The starting design is an antibody Fv that sits across helices and neighboring loops of a bacterial ATP-binding protein. Its heavy chain mostly faces an acidic helix, while its light chain covers the end of another helix and the loop beyond. All structures and outcomes here are computed, and none has been checked by experiment.

Target sequence: MTVSLADVLIHIDETLSAEDRSDVEGLLRDVEGVVSVHNPEDRPHLTLVGYRPDVTDAGTLLQGIRAKGVHAQMVGL

Starting design: VH: QVQLVQSGAEVKKPGASVKVSCKASGYTSTSYSIHWVRQAPGQGLEWMGYIQLQSGHTKYNEKFRGKATMTSDTSASTAYMELSSLRSDDTAVYYCARMDHAIDGLDYWGQGTTVTVSS VL: DIVMTQSPSTLSASVGDRVTITCKASQDGIGLMAWYQQKPGKAPKLLISDNSNLQSGVPSRFSGSGSGTEFTLTISSLQPDDFATYFCQQTYLFILTFGQGTKLEIK

Backbone model:
Amino acid sequence: MTVSLADVLIHIDETLSAEDRSDVEGLLRDVEGVVSVHNPEDRPHLTLVGYRPDVTDAGTLLQGIRAKGVHAQMVGL
Amino acid sequence: QVQLVQSGAEVKKPGASVKVSCKASGYTSTSYSIHWVRQAPGQGLEWMGYIQLQSGHTKYNEKFRGKATMTSDTSASTAYMELSSLRSDDTAVYYCARMDHAIDGLDYWGQGTTVTVSS
Amino acid sequence: DIVMTQSPSTLSASVGDRVTITCKASQDGIGLMAWYQQKPGKAPKLLISDNSNLQSGVPSRFSGSGSGTEFTLTISSLQPDDFATYFCQQTYLFILTFGQGTKLEIK
Repeated sequence: MTVSLADVLIHIDETLSAEDRSDVEGLLRDVEGVVSVHNPEDRPHLTLVGYRPDVTDAGTLLQGIRAKGVHAQMVGL
Repeated sequence: QVQLVQSGAEVKKPGASVKVSCKASGYTSTSYSIHWVRQAPGQGLEWMGYIQLQSGHTKYNEKFRGKATMTSDTSASTAYMELSSLRSDDTAVYYCARMDHAIDGLDYWGQGTTVTVSS
Repeated sequence: DIVMTQSPSTLSASVGDRVTITCKASQDGIGLMAWYQQKPGKAPKLLISDNSNLQSGVPSRFSGSGSGTEFTLTISSLQPDDFATYFCQQTYLFILTFGQGTKLEIK
């Protein structure tokens, strides 16, 4: 069975501690339809999220991050 | 249906410790945060901190660092908060509450646990 | 390190009145405000998230607005069930801060 997949790259303006970045990754992984989350150490303001677009959407993911009190926006892929 | 059920009221003497529990049910995942909020008699709400239930990561309001210790038992879907070296001004209702991944507020609350510290 | 200041601290009003509660942040956050209602002996209840998003089951007479450092909760026509204490709350960098509360009393 072929699963439909999409990616979004999210930029967070604030510099987060390693613990806070880990919490962002955890909240994203809890969203139904998210299949991968990656925050590279050499790009600490960027988070790449792979998700099923038939289950969730980039706007939902962005809203979850902003709800933790950070300035965040989608950036182009 | 999401439920947070807290342990019962406690009466303690100064210098003692207390451990309050908060059992979550109605979830399919354990990667949410449980927040602790206190309310002294006749006072407002005071955020104490949170624990991420699955990872065990904690964040404290600095006022309560050293006073409160938050832990979790992921297999039991339960968060704990221990208050040490109790004083009379620790008398309060202690709430646990959930912050969902999509909401910028605490959308479900436990019933509260009254801790009374008196000699 | 955001301090939330609510005004007024106590508000006396009559059934049918339009009331407004203001919450002021000590500095810019991300502009997301939550509002809670608390009745004596009960846990707080979330009314509004993201400044204006009414939670399920909350009457439409409740509304929220604001941006930057100043936010309001409005009850368009006060009902007997609305006499309670109201709190604002903001999150910044994973830290939650509550306002001191506004007690809404019957006049």

Numbering runs sequentially along each chain. Antibody residues are marked heavy or light, and all others belong to the target.

Q: What happens with histidine in place of heavy Lys59 and lysine in place of light Leu93?

A: The design ranks worse than the start, which remains the current lead. Heavy His59 trades a salt bridge with Asp20 for hydrogen bonds to Asp20 and Asp23. Light Lys93 keeps leucine's contacts with Glu14 and Gly69, so the lost charge pair seems the likelier cause.

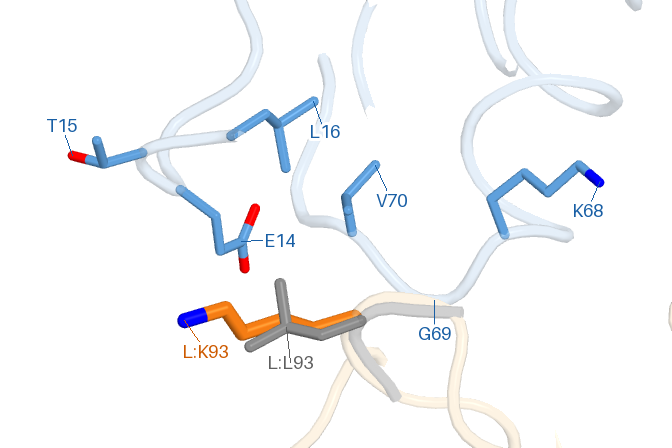
Lysine in place of light Leu93 near Glu14 and Gly69, with the old side chain gray, the new orange and target residues blue. In every panel, a dashed line is a polar contact in that particular model; a bond that most other predictions lack is treated as absent in the text.

Q: What about threonine in place of both heavy Ser31 and light Ile30?

A: Predicted binding is about unchanged, and neither mutation is kept. Heavy Thr31 loses the hydrogen bond to Asp30, and light Thr30 no longer reaches Arg66 or His71. New backbone hydrogen bonds from heavy His101 and heavy Ile103 to Lys68 may compensate.

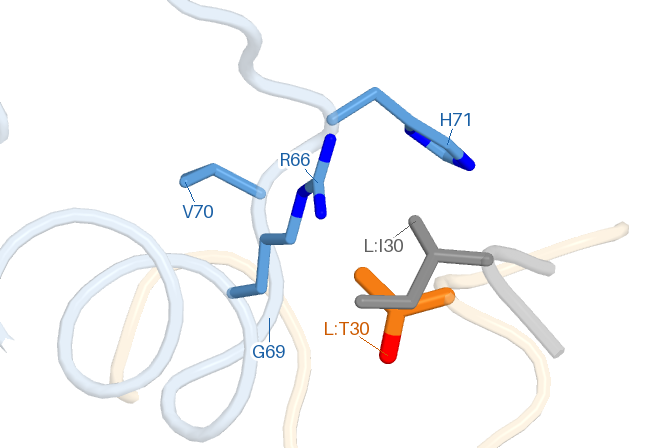
Threonine in place of light Ile30, beside Arg66, Gly69, Val70 and His71.

Q: How do tryptophan in place of light Ile30 and tyrosine in place of light Leu32 fare?

A: They are predicted to impair binding and are dropped. Light Tyr32 adds contact with Gln63 and Ala67, but light Trp30 leaves Gly69 and Val70, and light Gly29 loses its hydrogen bond to His71. The larger rings may fit this loop poorly.

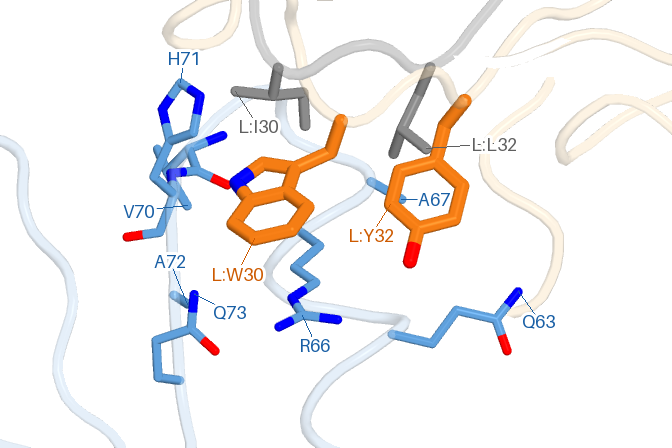
Tryptophan in place of light Ile30 and tyrosine in place of light Leu32, near Arg66 and His71.

Q: What follows from isoleucine in place of heavy Ser31 and serine in place of heavy Ala102?

A: The design ranks better and becomes the current lead. Heavy Ile31 rests against Asp30 without serine's hydrogen bond, and heavy position 102 still only grazes Gln63. Neither contact explains the gain, though a new hydrogen bond from heavy Tyr50 to Lys68 may contribute.

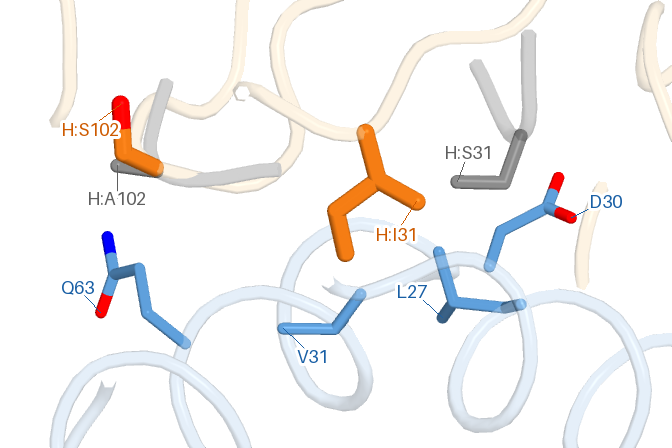
Isoleucine in place of heavy Ser31 and serine in place of heavy Ala102 near Asp30 and Gln63, with the old binder overlaid on the new pose.

Q: And serine in place of heavy Gln52, with valine in place of light Phe94?

A: This is a far poorer predicted binder, so the lead stands. Light Phe94 lay against Leu16, Val24 and Lys68, bonding to the lysine's backbone. Valine, in a shifted pose, meets only Asp23 and Leu27. Heavy Ser52 exchanges Asp23, Leu27 and Lys68 for a hydrogen bond to Asp30. Both replacements may be too short.

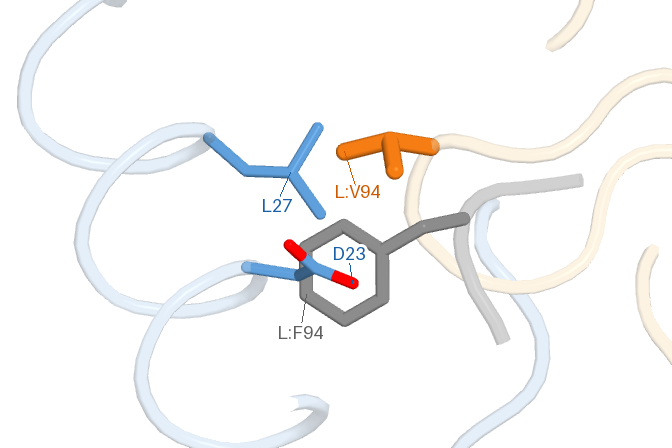
Valine in place of light Phe94 near Asp23 and Leu27, with the old binder overlaid on the new pose.

Q: What do aspartate in place of heavy Tyr50 and valine in place of light Leu32 do?

A: They are predicted to improve binding, and both are carried forward. Heavy Asp50 replaces hydrogen bonds to Asp23 and Lys68 with a salt bridge to Lys68. Light Val32 has no lasting contact, where leucine brushed Arg66. Either the charge pair or the smaller side chain could be responsible.

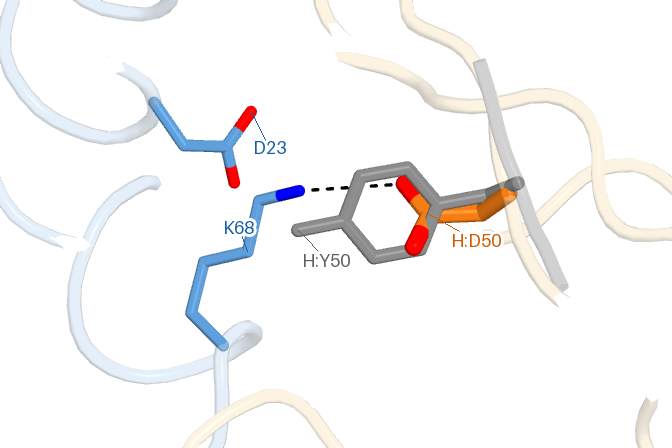
Aspartate in place of heavy Tyr50, with Asp23 and Lys68.

Q: What comes of tryptophan in place of heavy Ile31, aspartate in place of heavy Lys59 and tyrosine in place of light Phe94?

A: By the model, this design is far less likely to bind, and it is discarded. It cannot be placed reliably on the target. In the lead's arrangement, heavy Asp59 would face the like-charged Asp20, though the added bulk elsewhere could also matter.

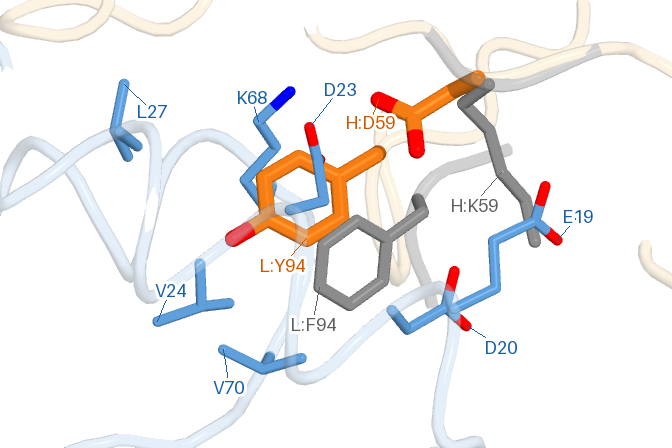
Tyrosine in place of light Phe94 and aspartate in place of heavy Lys59, overlaid on the earlier pose near Asp20 and Val24.

Q: How about leucine in place of light Val32 and isoleucine in place of light Thr91?

A: The pair ranks worse and is not kept. Light Ile91 touches Lys68 and Gly69 as threonine did, and light Leu32 skims Arg66. The cost may be indirect, since heavy His101 loses hydrogen bonds to Gln63 and Gly64, and heavy Asp104 leaves Ala67.

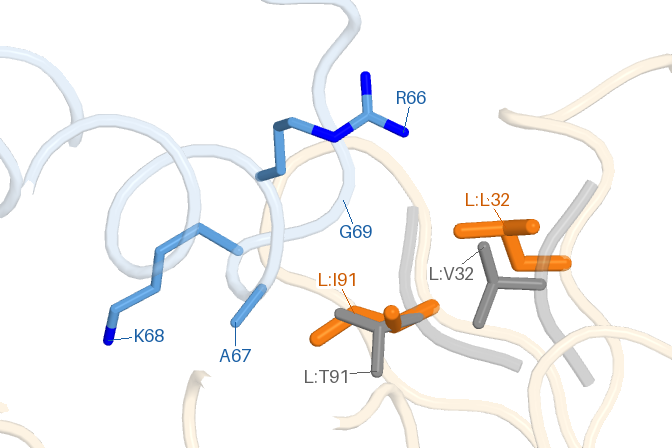
Isoleucine in place of light Thr91 and leucine in place of light Val32, beside Arg66 through Gly69.

Q: What if threonine in place of heavy Asp100 accompanies leucine in place of light Val32?

A: The result is a poorer predicted binder, leaving the lead unchanged. Heavy position 100, previously free of the target, gains a backbone hydrogen bond to Lys68. However, the pose shifts and heavy Asp50 loses its salt bridge to that lysine, which may outweigh both this gain and light Leu32's contact with Arg66.

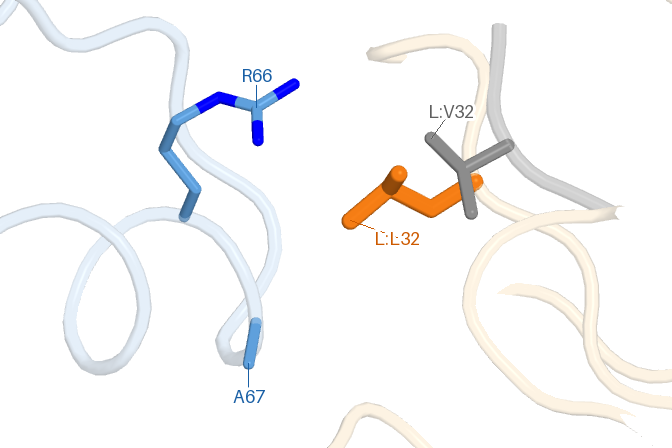
Leucine in place of light Val32, near Arg66 and Ala67.

Q: What is the effect of glycine in place of heavy His57, asparagine in place of heavy Lys59 and leucine in place of light Phe94?

A: They are predicted to impair binding severely and are set aside. No dependable pose emerges. The original side chains all met the acidic helix, at Ser22, Asp20 and Val24 respectively, so trimming them together plausibly removes too much support.

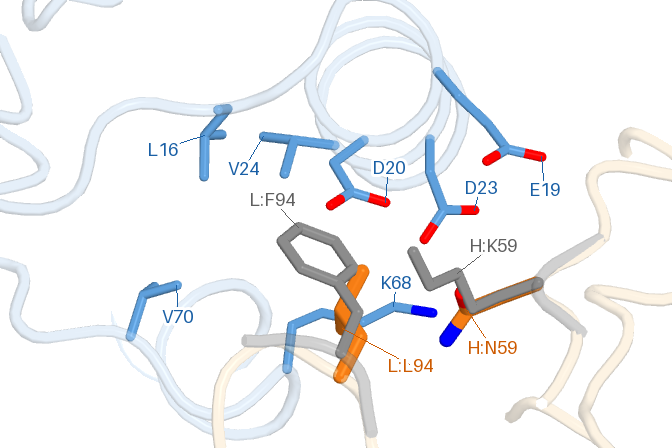
Leucine in place of light Phe94 and asparagine in place of heavy Lys59, overlaid on the earlier pose near Asp20 and Val24.

Q: What about asparagine in place of heavy Gln52, serine in place of light Ile30 and phenylalanine in place of light Tyr92?

A: The design ranks far worse, and the lead holds. Heavy Asn52 loses glutamine's contacts with Asp23 and Leu27, light Ser30 gives up Val70 and His71, and light Phe92 loosens from Glu14. Each side chain is smaller, so lost reach is a plausible cause.

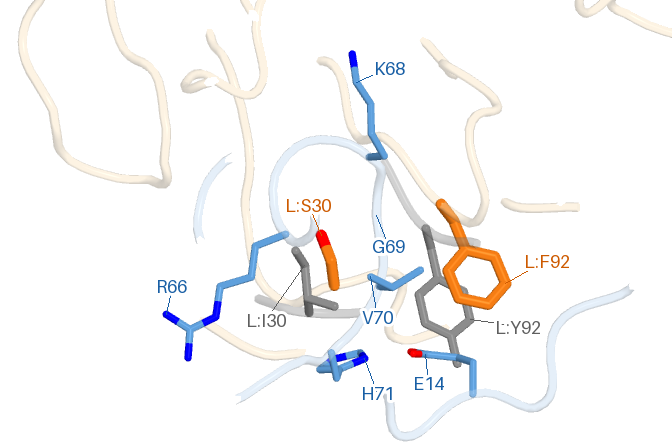
Serine in place of light Ile30 and phenylalanine in place of light Tyr92, near Glu14, Gly69 and His71.

Q: How do tyrosine in place of heavy Asp50 and isoleucine in place of light Thr91 compare with the current lead?

A: The design ranks about level and is not adopted. Heavy Tyr50 swaps the Lys68 salt bridge for a hydrogen bond to Asp23, while light Ile91 retains contact with Lys68 but not Gly69. That salt bridge therefore seems dispensable here.

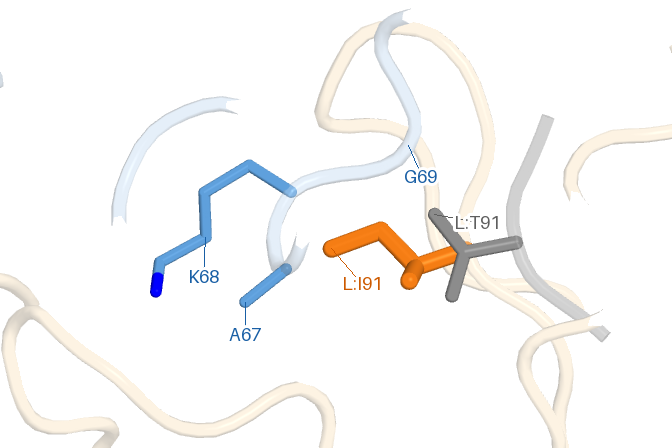
Isoleucine in place of light Thr91, beside Ala67, Lys68 and Gly69.

Q: And histidine in place of heavy Gln52, with aspartate in place of heavy Lys59?

A: The model finds this design much less likely to bind, and it is dropped. Its position on the target is uncertain. Repulsion between heavy Asp59 and Asp20 is again a suspect, but histidine may also disturb glutamine's contacts with Asp23 and Leu27.

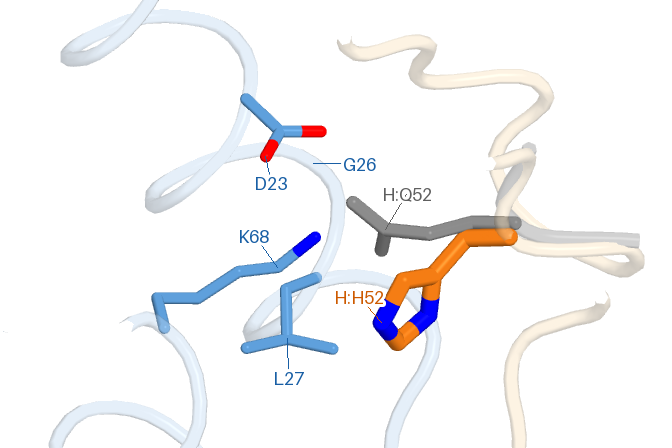
Histidine in place of heavy Gln52, overlaid on the earlier pose near Asp23 and Leu27.

Q: What happens with tyrosine in place of heavy Asp50, threonine in place of heavy Asp100 and isoleucine in place of light Thr91?

A: This is a better predicted binder and becomes the current lead. Heavy Tyr50 again trades Lys68 for Asp23, light Ile91 stays against Lys68, and heavy Thr100 adds a backbone hydrogen bond to that lysine. Heavy Tyr32 also settles onto Leu27 and Lys68. The other two mutations together were neutral, so threonine appears decisive in this setting, perhaps by repositioning its loop.

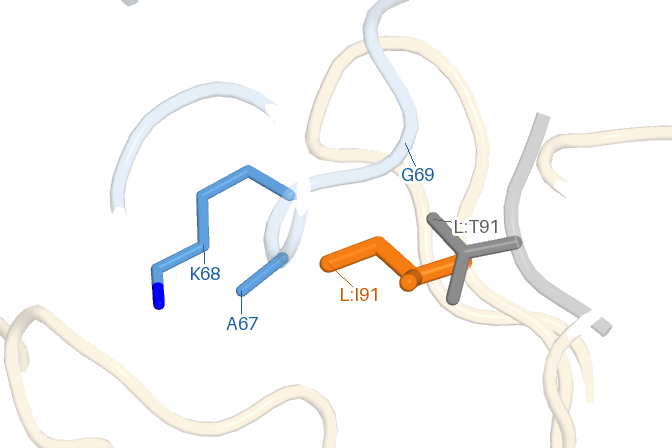
Isoleucine in place of light Thr91, with Ala67, Lys68 and Gly69.

Q: What do tyrosine in place of heavy Lys59 and valine in place of heavy Asp104 bring?

A: The design ranks far worse, and neither is retained. Heavy Lys59 formed salt bridges with Asp20 and Asp23, whereas tyrosine offers only a hydrogen bond to Asp20. Heavy position 104 hardly meets Ala67 either way, which suggests the lost positive charge matters more.

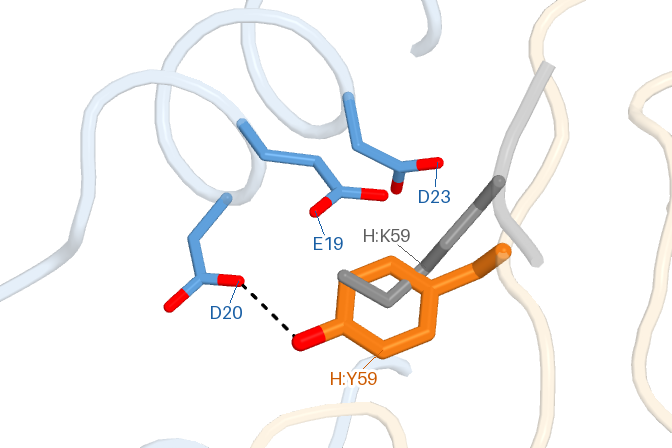
Tyrosine in place of heavy Lys59, near Glu19, Asp20 and Asp23.

Q: How do tyrosine in place of heavy Lys59, arginine in place of light Leu93 and valine in place of light Phe94 fare?

A: They are predicted to impair binding greatly, so the lead stays. No trustworthy pose is available to explain why. Losing the salt bridges to Asp20 and Asp23, along with the aromatic ring against Val24, Leu27 and Val70, probably contributes.

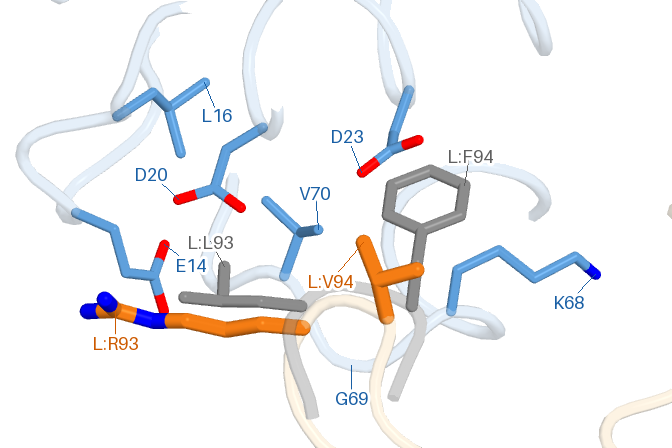
Arginine in place of light Leu93 and valine in place of light Phe94, overlaid on the earlier pose near Glu14 and Lys68.

The best design overall ranks far better than the start. It carries heavy Ile31, heavy Thr100, heavy Ser102, light Val32 and light Ile91, with heavy Tyr50 restored.

Final design: VH: QVQLVQSGAEVKKPGASVKVSCKASGYTSTIYSIHWVRQAPGQGLEWMGYIQLQSGHTKYNEKFRGKATMTSDTSASTAYMELSSLRSDDTAVYYCARMTHSIDGLDYWGQGTTVTVSS VL: DIVMTQSPSTLSASVGDRVTITCKASQDGIGVMAWYQQKPGKAPKLLISDNSNLQSGVPSRFSGSGSGTEFTLTISSLQPDDFATYFCQQIYLFILTFGQGTKLEIK

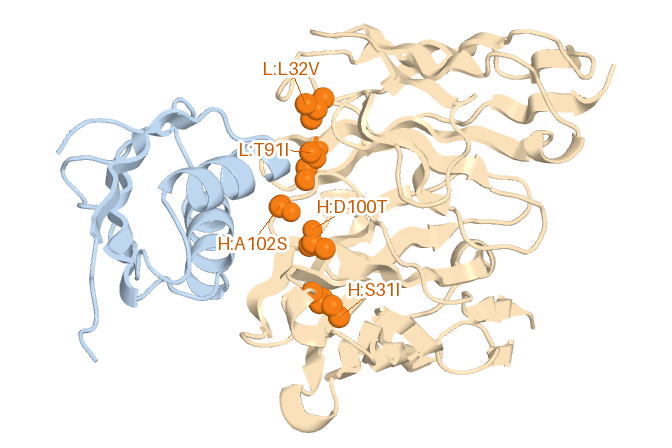
The whole final complex, with the target pale blue, the binder pale orange and side chains that differ from the start as orange spheres.

The predictions favor a binder that meets the acidic helix with positive charge and hydrogen bonds: heavy Lys59 at Asp20 and Asp23, supported by heavy Tyr50, heavy Gln52 and heavy His57. They also favor surrounding Lys68, with backbone hydrogen bonds from the loop carrying heavy Thr100 and aromatic packing from heavy Tyr32 and light Phe94. Beside the Gly69 to His71 stretch, modest branched side chains such as light Ile30 appear to suit.

The changes to avoid are replacing heavy Lys59, heavy Gln52 or light Phe94, and enlarging light position 32. Every design that did so ranks worse, although each carries other mutations too, so the individual costs remain inferences.